The binder, a nanobody, covers a patch of an antibiotic biosynthesis monooxygenase from Alphaproteobacteria where helices lie beside strands, presenting a mix of hydrophobic and charged side chains. Every structure here is computed, and every verdict on binding comes from those models rather than from measurement.

Target: MEMTMPTSSSAGSLALAVTWEARPGEADAVADILRRMASAVRSKEPNVLRFEPHRSPSNDHVFFLYELFTDEAAFEAHQQTDHFKSLIVEQGLPKLVRRERVPFTPLAA

Starting binder: EVQLVESGGGLVEAGGSLRLSCVASGLIFLIYEMAWFRQVPGQEREFVSHISDLGTITYYADSVKGRFTISRDNAKNAMYLQMNELKPDDTAVYYCAAIQLYSERYYRPEEYKFWGQGTQVTVSS

Folding the sequences together gives this model.
Amino acid sequence: MEMTMPTSSSAGSLALAVTWEARPGEADAVADILRRMASAVRSKEPNVLRFEPHRSPSNDHVFFLYELFTDEAAFEAHQQTDHFKSLIVEQGLPKLVRRERVPFTPLAA
Amino acid sequence: EVQLVESGGGLVEAGGSLRLSCVASGLIFLIYEMAWFRQVPGQEREFVSHISDLGTITYYADSVKGRFTISRDNAKNAMYLQMNELKPDDTAVYYCAAIQLYSERYYRPEEYKFWGQGTQVTVSS
Repeated sequence: MEMTMPTSSSAGSLALAVTWEARPGEADAVADILRRMASAVRSKEPNVLRFEPHRSPSNDHVFFLYELFTDEAAFEAHQQTDHFKSLIVEQGLPKLVRRERVPFTPLAA
Repeated sequence: EVQLVESGGGLVEAGGSLRLSCVASGLIFLIYEMAWFRQVPGQEREFVSHISDLGTITYYADSVKGRFTISRDNAKNAMYLQMNELKPDDTAVYYCAAIQLYSERYYRPEEYKFWGQGTQVTVSS
């Protein structure tokens, strides 16, 4: 008997737990990219409710990002923006040895 | 608009090798994790291998570990499957598939959003 976990946050909210690990020598550049990305998201994407990068105090090459989108459409739109393409795709991702994006359904509005 | 196109299938003798390719268009390839599945007529698609978006983490089905190697070339929007020591039991249609977000259930076909049309691999004894 299968238990179906309803995702009746049919408001469609999507949370992501994102980990980035920078290549040797790239950690400060990655930090700068993430700061600029957070600023761009805040000013240009009202449907990205949270975009909060953090740097690990025990490993300065590791970053955690909390991202919250109003729905999947907001997530898709976020990835089509010029600032995503420039800051994330062209600049950020090539500087990483690891990235993981794990989706979650928010439990609290 | 998203297209995943497999190639490199064919007929090969047992013990031989093949290299499959999957070329993607219509998406930002670097933000997708990729996988190979295979299917024998009348059976469900079977997980073969999975590769992370940066290419640094790989997973394999037990039946292919040590014989198959998944890789990707993000500059060419391509993913590959090097298949060595082929066996008749490897005969199937091989599909590439894409997903954006990590899933612990990466071995399940229903997790993947985009699919290719497949390439036939036939291993003769």

Numbering is sequential along each chain, with no antibody scheme. Swaps always name binder residues. Each mutant is built on and compared with the reference, the best design so far.

## Mutant 1

Leu30 in CDR1 rests on target Leu93, and Thr56 in CDR2 hydrogen-bonds to the target's Val97 backbone. What do Leu30Lys and Thr56Ile do to affinity?

Prediction: It falls sharply, and no reliable pose emerges. A charge beside a hydrophobic residue or the missing hydroxyl could be responsible.

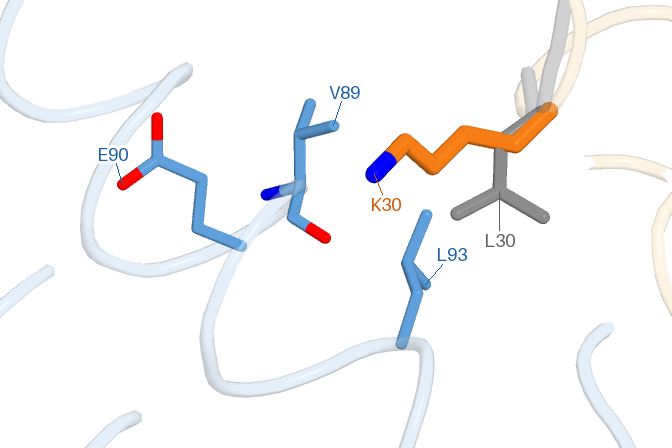
Leu30Lys overlaid on the reference pose near target Val89, Glu90 and Leu93, with the old side chain gray, the new orange and the target blue. Dashes in these pictures mark polar contacts in a single prediction; the text goes by what most predictions agree on, which may be fewer bonds.

## Mutant 2

Ile31 touches target Gln79 and Phe84, and its backbone bonds to target Arg101. Leu101 in CDR3 nestles among target Leu16, Phe75, Arg101 and Pro103. How would Ile31Arg and Leu101Val change the interaction?

Prediction: They would weaken it greatly, leaving the placement uncertain. Arginine may suit the nonpolar contact poorly, or valine may underfill its pocket.

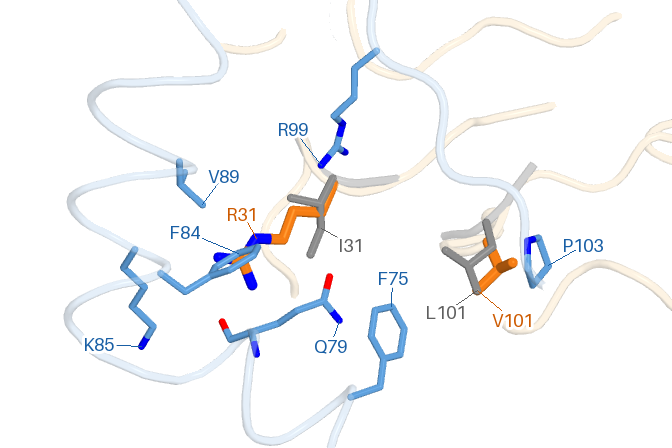
Ile31Arg and Leu101Val overlaid on the reference pose near target Phe75, Phe84 and Pro103.

## Mutant 3

Say we engineer Leu30Ser, replacing the side chain against target Leu93, and Ile57Ser, which has no regular partner. Gain, loss or no real change?

Prediction: Gain, making this the reference. Ser30 only grazes target Val89, Leu93 and Arg99, while Ser57 stays free. Leu30's packing seems dispensable, though the contacts do not explain the gain.

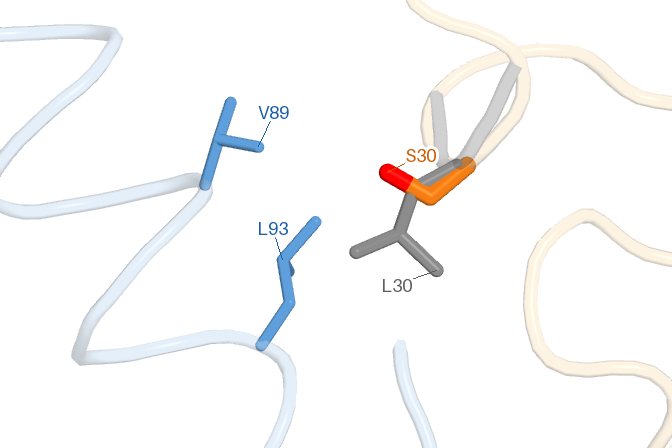
Leu30Ser near target Val89 and Leu93.

## Mutant 4

Asp53 forms a salt bridge with target Arg99, and Thr56 now leans on target Val97. How do Asp53Glu and Thr56Ser affect affinity?

Prediction: It increases, and both swaps are kept. Glu53 bridges target Arg99 and Arg101, Ser56 meets target Arg98, and Ile28 loses target Lys85. The longer acid's reach is a plausible reason, although neither swap is tested alone.

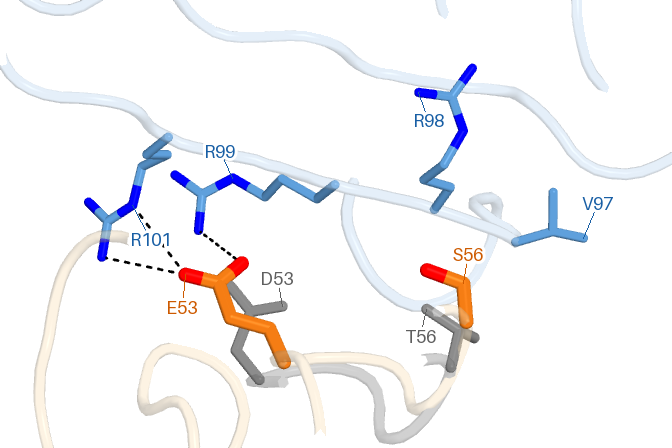
Asp53Glu and Thr56Ser with target Val97, Arg98, Arg99 and Arg101.

## Mutant 5

Tyr102 pairs backbone to backbone with target Arg101 and lies against target Val102. How would Tyr102Trp change the interaction?

Prediction: It likely wouldn't, so tyrosine stays. Tryptophan keeps both contacts, and its larger ring apparently adds nothing.

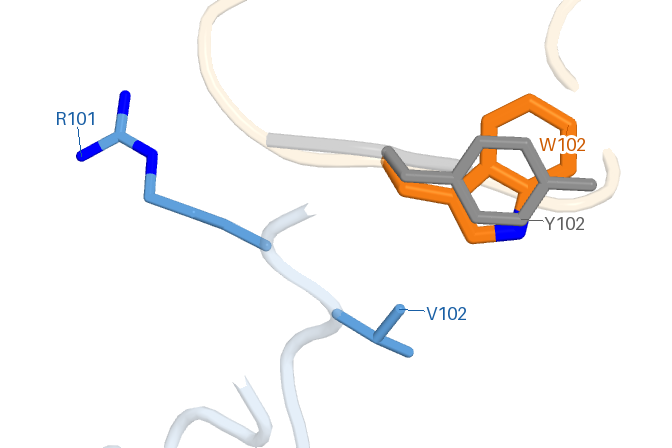
Tyr102Trp with target Arg101 and Val102.

## Mutant 6

Suppose we make Tyr102His at that same contact, plus Tyr112Pro at a position with no lasting partner. Gain, loss or neither?

Prediction: No real change, and the reference stands. His102 keeps the old contacts and adds packing and a hydrogen bond with target Glu100, while Pro112 stays free. Binder Glu33 nears that same acid, perhaps offsetting the benefit, and binder Gln100 switches its bond from target Gln79 to Glu76.

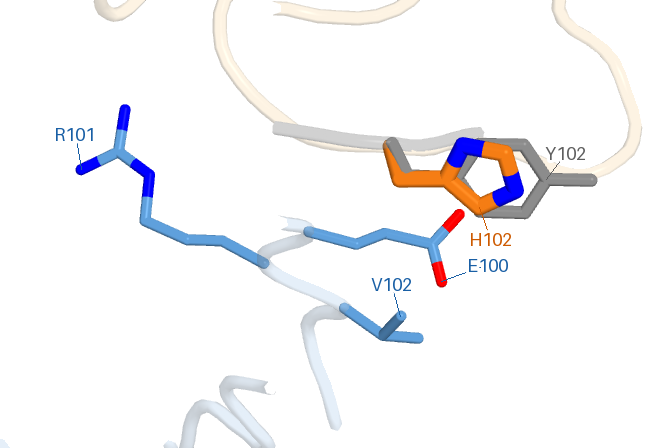
Tyr102His with target Glu100, Arg101 and Val102.

## Mutant 7

Glu53 bridges target Arg99 and Arg101, and Tyr102 lies along that strand. What is the effect of Glu53Arg with Tyr102Trp?

Prediction: Affinity drops steeply, with no dependable pose. Since Tyr102Trp alone is neutral, the likely cause is a positive charge facing two target arginines.

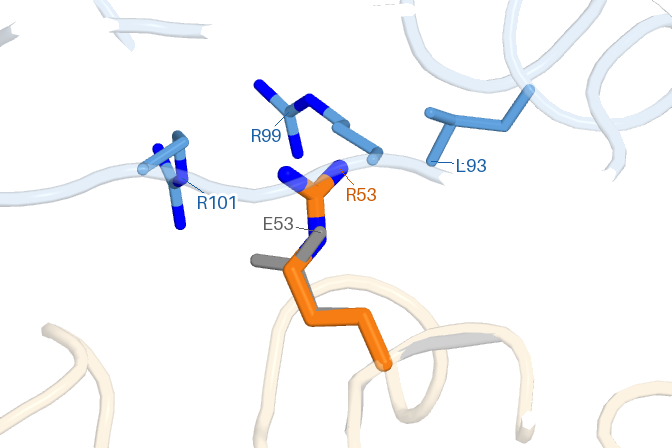
Glu53Arg overlaid on the reference pose near target Leu93, Arg99 and Arg101.

## Mutant 8

Ile31 contacts target Phe84, and Leu101 occupies the pocket by target Phe75 and Pro103. How would Ile31Trp and Leu101Trp change the interaction?

Prediction: They would weaken it severely, and the binder finds no clear position. Either ring may be too bulky for its site.

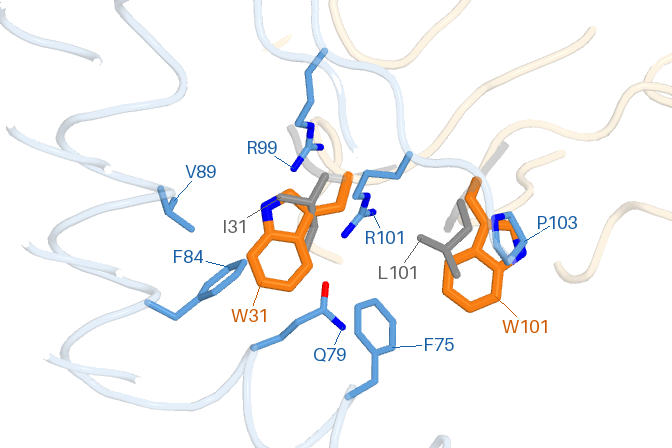
Ile31Trp and Leu101Trp near target Phe75, Phe84 and Pro103.

## Mutant 9

Leu54 lies across target Leu96, Arg98 and Arg99, and Tyr102 touches target Val102. Say we engineer Leu54Arg and Tyr102Asn: gain, loss or neither?

Prediction: A large loss, with no convincing complex. Arg54 would bring positive charge to a basic patch, though losing the ring at 102 may also matter.

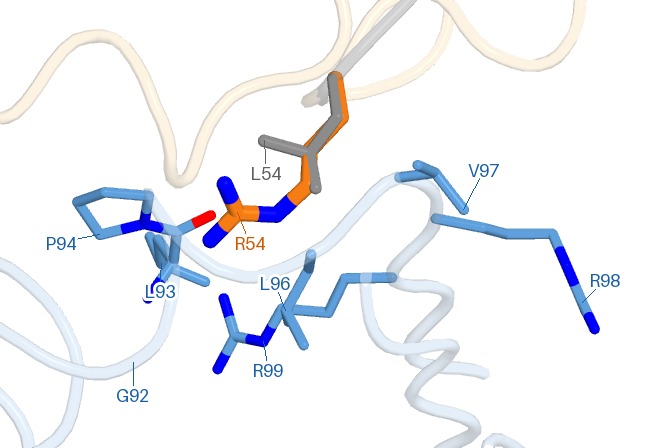
Leu54Arg overlaid on the reference pose near target Leu96, Arg98 and Arg99.

## Mutant 10

Leu54 covers that same patch, and Gln100 hydrogen-bonds to target Gln79. What do Leu54Tyr and Gln100Asp do to affinity?

Prediction: It decreases greatly. Tyr54 retains leucine's partners and adds target Val97 and a bond to the target's Leu93 backbone. Asp100 touches target Phe75 and bonds through its backbone to target Arg101, but misses Gln79. An acid beside a nonpolar ring may cost more than the new contacts return.

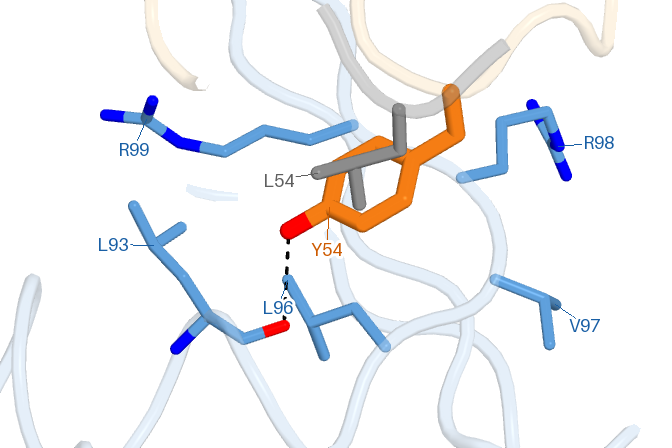
Leu54Tyr with target Leu93, Leu96, Val97, Arg98 and Arg99.

## Mutant 11

Gln100 bonds to target Gln79, while Lys113 has no consistent partner in this model. How would Gln100Leu and Lys113Arg change the interaction?

Prediction: They would weaken it. Leu100 sits against target Phe75 and Gln79, with a backbone bond to target Arg101, and Arg113 bridges to target Glu76. These may not repay the lost Gln79 bond and Tyr102's lost contact with target Val102.

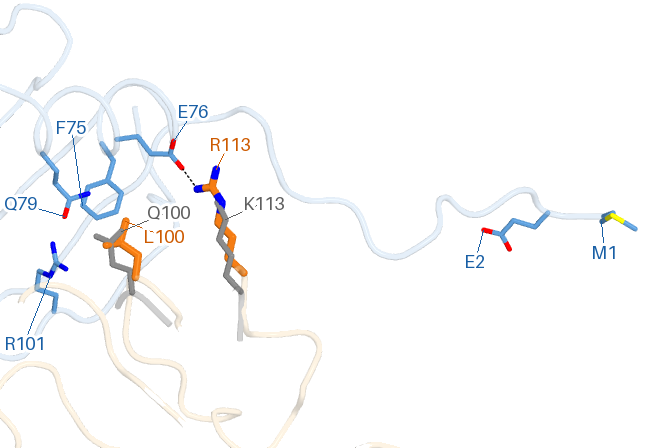
Gln100Leu and Lys113Arg with target Phe75, Glu76, Gln79 and Arg101.

## Mutant 12

Tyr112 makes no sustained contact with the target. If we introduce Tyr112Leu, is it gain, loss or no real change?

Prediction: A large loss. Leu112 also stays clear, but the binder moves, breaking the links from Glu53, Gln100 and Tyr102 to target Arg99, Gln79 and Arg101, respectively. Loop shape may be involved, although the proline in mutant 6 shows that tyrosine is not essential.

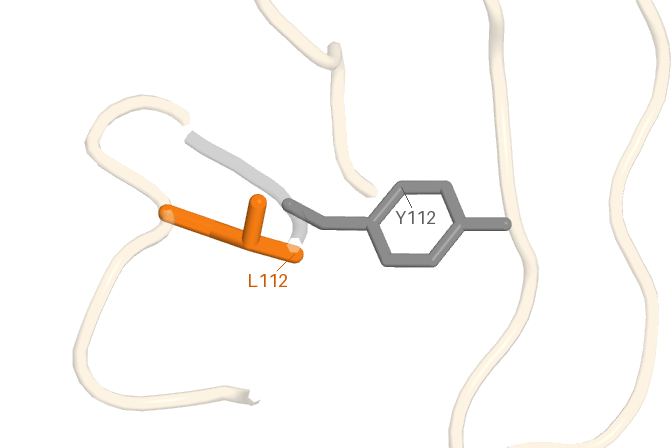
Tyr112Leu, with no target residue near enough to draw.

## Mutant 13

Ile99 in CDR3 has no regular target partner. What is the effect of Ile99Arg on affinity?

Prediction: It increases, and this becomes the reference. The new arginine has no stable contact either. Tyr102 gains target Glu100 and Leu54 loses target Arg99, so the benefit may be indirect.

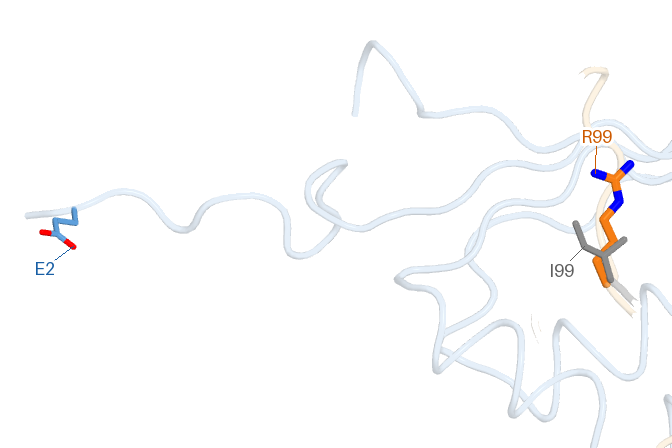
Ile99Arg near target Glu2.

## Mutant 14

Tyr102 now touches target Glu100 and Val102 and pairs with the target's Arg101 backbone, while Glu111 has no partner. How would Tyr102Trp and Glu111Arg change the interaction?

Prediction: They would weaken it. Neither new residue holds a contact, and Gln100 leaves target Phe75, although Ile31 and Leu54 regain target Gln79 and Arg99. Tryptophan's earlier neutrality casts suspicion on the charge reversal.

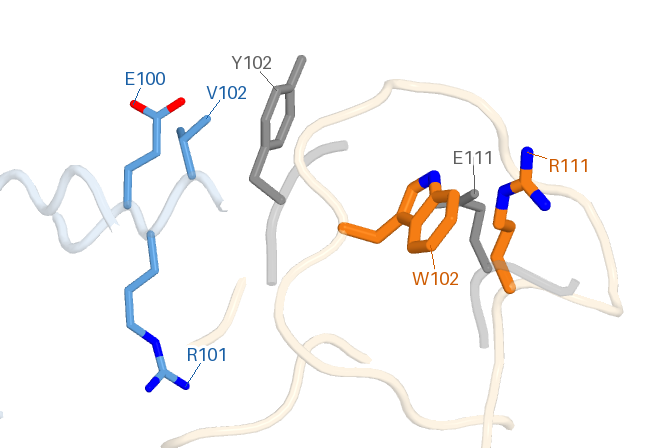
Tyr102Trp and Glu111Arg, with target Glu100, Arg101 and Val102.

## Mutant 15

Ile28 and Ile31 rest on target Val89 and Phe84, respectively. Say we engineer Ile28Trp and Ile31Trp: gain, loss or neither?

Prediction: A heavy loss, with no trustworthy pose. The target's helical surface probably lacks room for one or both rings.

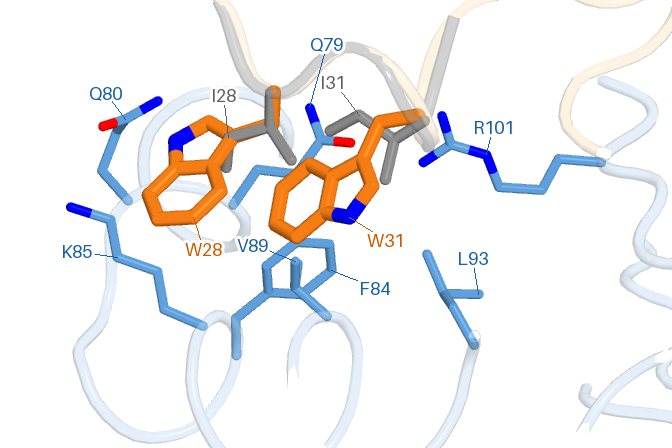
Ile28Trp and Ile31Trp overlaid on the reference pose near target Phe84, Lys85 and Val89.

## Mutant 16

Glu111 has no steady hold on the target. What does Glu111Arg alone do to affinity?

Prediction: It decreases. Arg111 just brushes target Thr4. Ile31 and Leu54 regain the same partners as in mutant 14, but Ser56 loses target Arg98, and Tyr102 loses target Glu100 and its backbone pairing. This swap could therefore explain mutant 14, perhaps by unsettling CDR3.

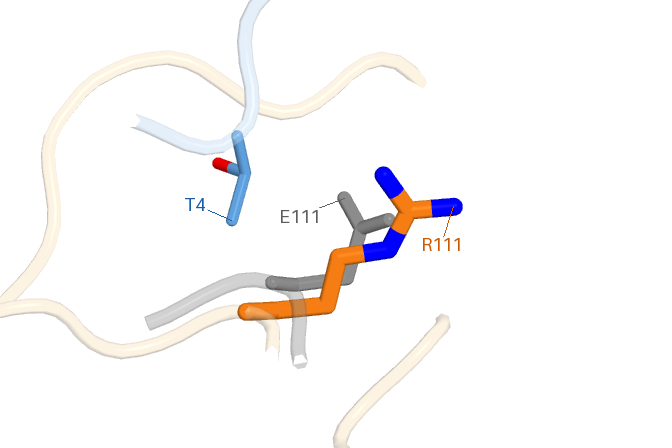
Glu111Arg near target Thr4.

## Mutant 17

The binder's Arg99 has no persistent target contact. How would Arg99Ala change the interaction?

Prediction: It would weaken it. Ala99 is also free, and Tyr102 slips off target Glu100 and Val102, though Gln100 gains a backbone bond to target Arg101. With arginine beating both isoleucine and alanine, its charge or length may help position the loop.

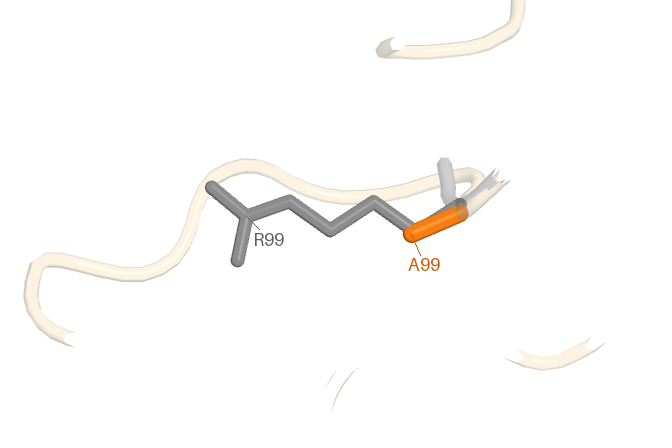
Arg99Ala, with no target residue near enough to draw.

## Mutant 18

Glu53 bridges target Arg99 and Arg101, while Gln100 touches target Phe75 and bonds to target Gln79. Would Glu53Gln with Gln100Asn bring gain, loss or no real change?

Prediction: A large loss. Asn100 keeps both contacts and adds a backbone bond to target Arg101, and Lys113 bridges to target Glu72. Gln53 manages only a hydrogen bond to target Arg99, so the missing charge is the likelier cause.

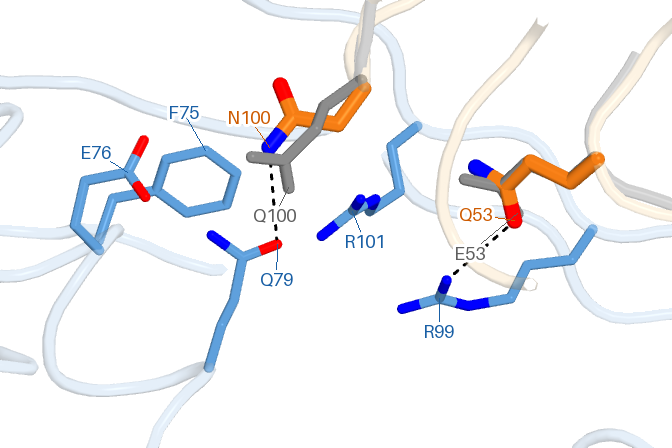
Glu53Gln and Gln100Asn with target Phe75, Gln79, Arg99 and Arg101.

## Mutant 19

Ile31 meets target Phe84, and Leu54 meets target Leu96 and Arg98. How do Ile31Phe and Leu54Ile affect affinity?

Prediction: It falls sharply. The binder repositions, Phe31 keeps only the backbone bond to target Arg101, Ile54 loses its partners, and Ile28 leaves target Val89. Both swaps remain hydrophobic, which suggests that shape matters.

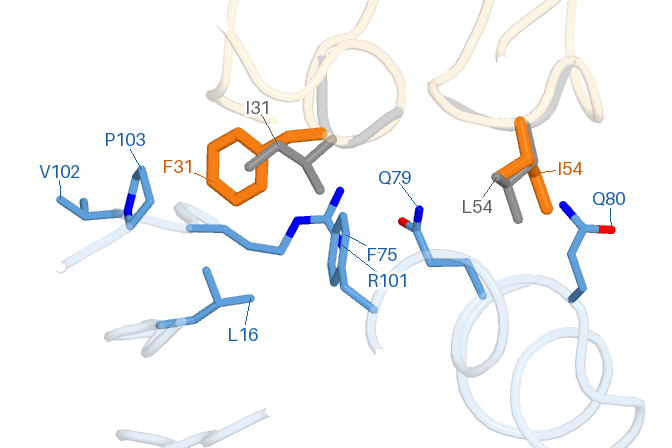
Ile31Phe and Leu54Ile near target Phe75, Gln79 and Arg101, with the old binder overlaid on the new pose.

## What the target favors

The best design is mutant 13, carrying Leu30Ser, Asp53Glu, Thr56Ser, Ile57Ser and Ile99Arg. It has a confidently modelled interface and is predicted to bind far better than the start.

Final binder: EVQLVESGGGLVEAGGSLRLSCVASGLIFSIYEMAWFRQVPGQEREFVSHISELGSSTYYADSVKGRFTISRDNAKNAMYLQMNELKPDDTAVYYCAARQLYSERYYRPEEYKFWGQGTQVTVSS

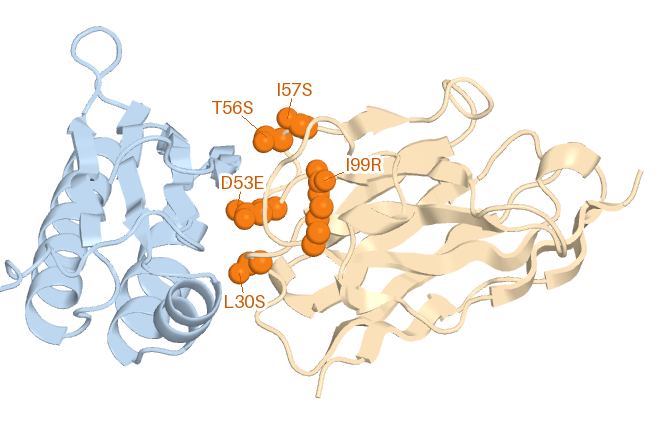
The final complex, with the target pale blue, the binder pale orange and changed side chains as orange spheres.

The predictions favor a glutamate at binder position 53, reaching target Arg99 and Arg101. They favor medium-sized aliphatic side chains at the hydrophobic sites: Ile28 on target Val89, Ile31 on target Phe84, Leu54 on target Leu96 and Arg98, and Leu101 among target Leu16, Phe75, Arg101 and Pro103. These preferences come from paired swaps, so individual contributions remain uncertain.

Gln100 supplies a hydrogen bond to target Gln79, and position 102 pairs with the target's Arg101 backbone, where several aromatic rings appear acceptable. Serines suit positions 30, 56 and 57, while the bridge from Lys113 to target Glu76 comes and goes.

The models argue against removing the negative charge at 53, adding positive charge near the target's arginines, or putting bulky rings at the aliphatic sites. They also favor keeping the binder's Arg99 and Glu111 and avoiding leucine at 112, even though none of these positions holds a steady contact with the target.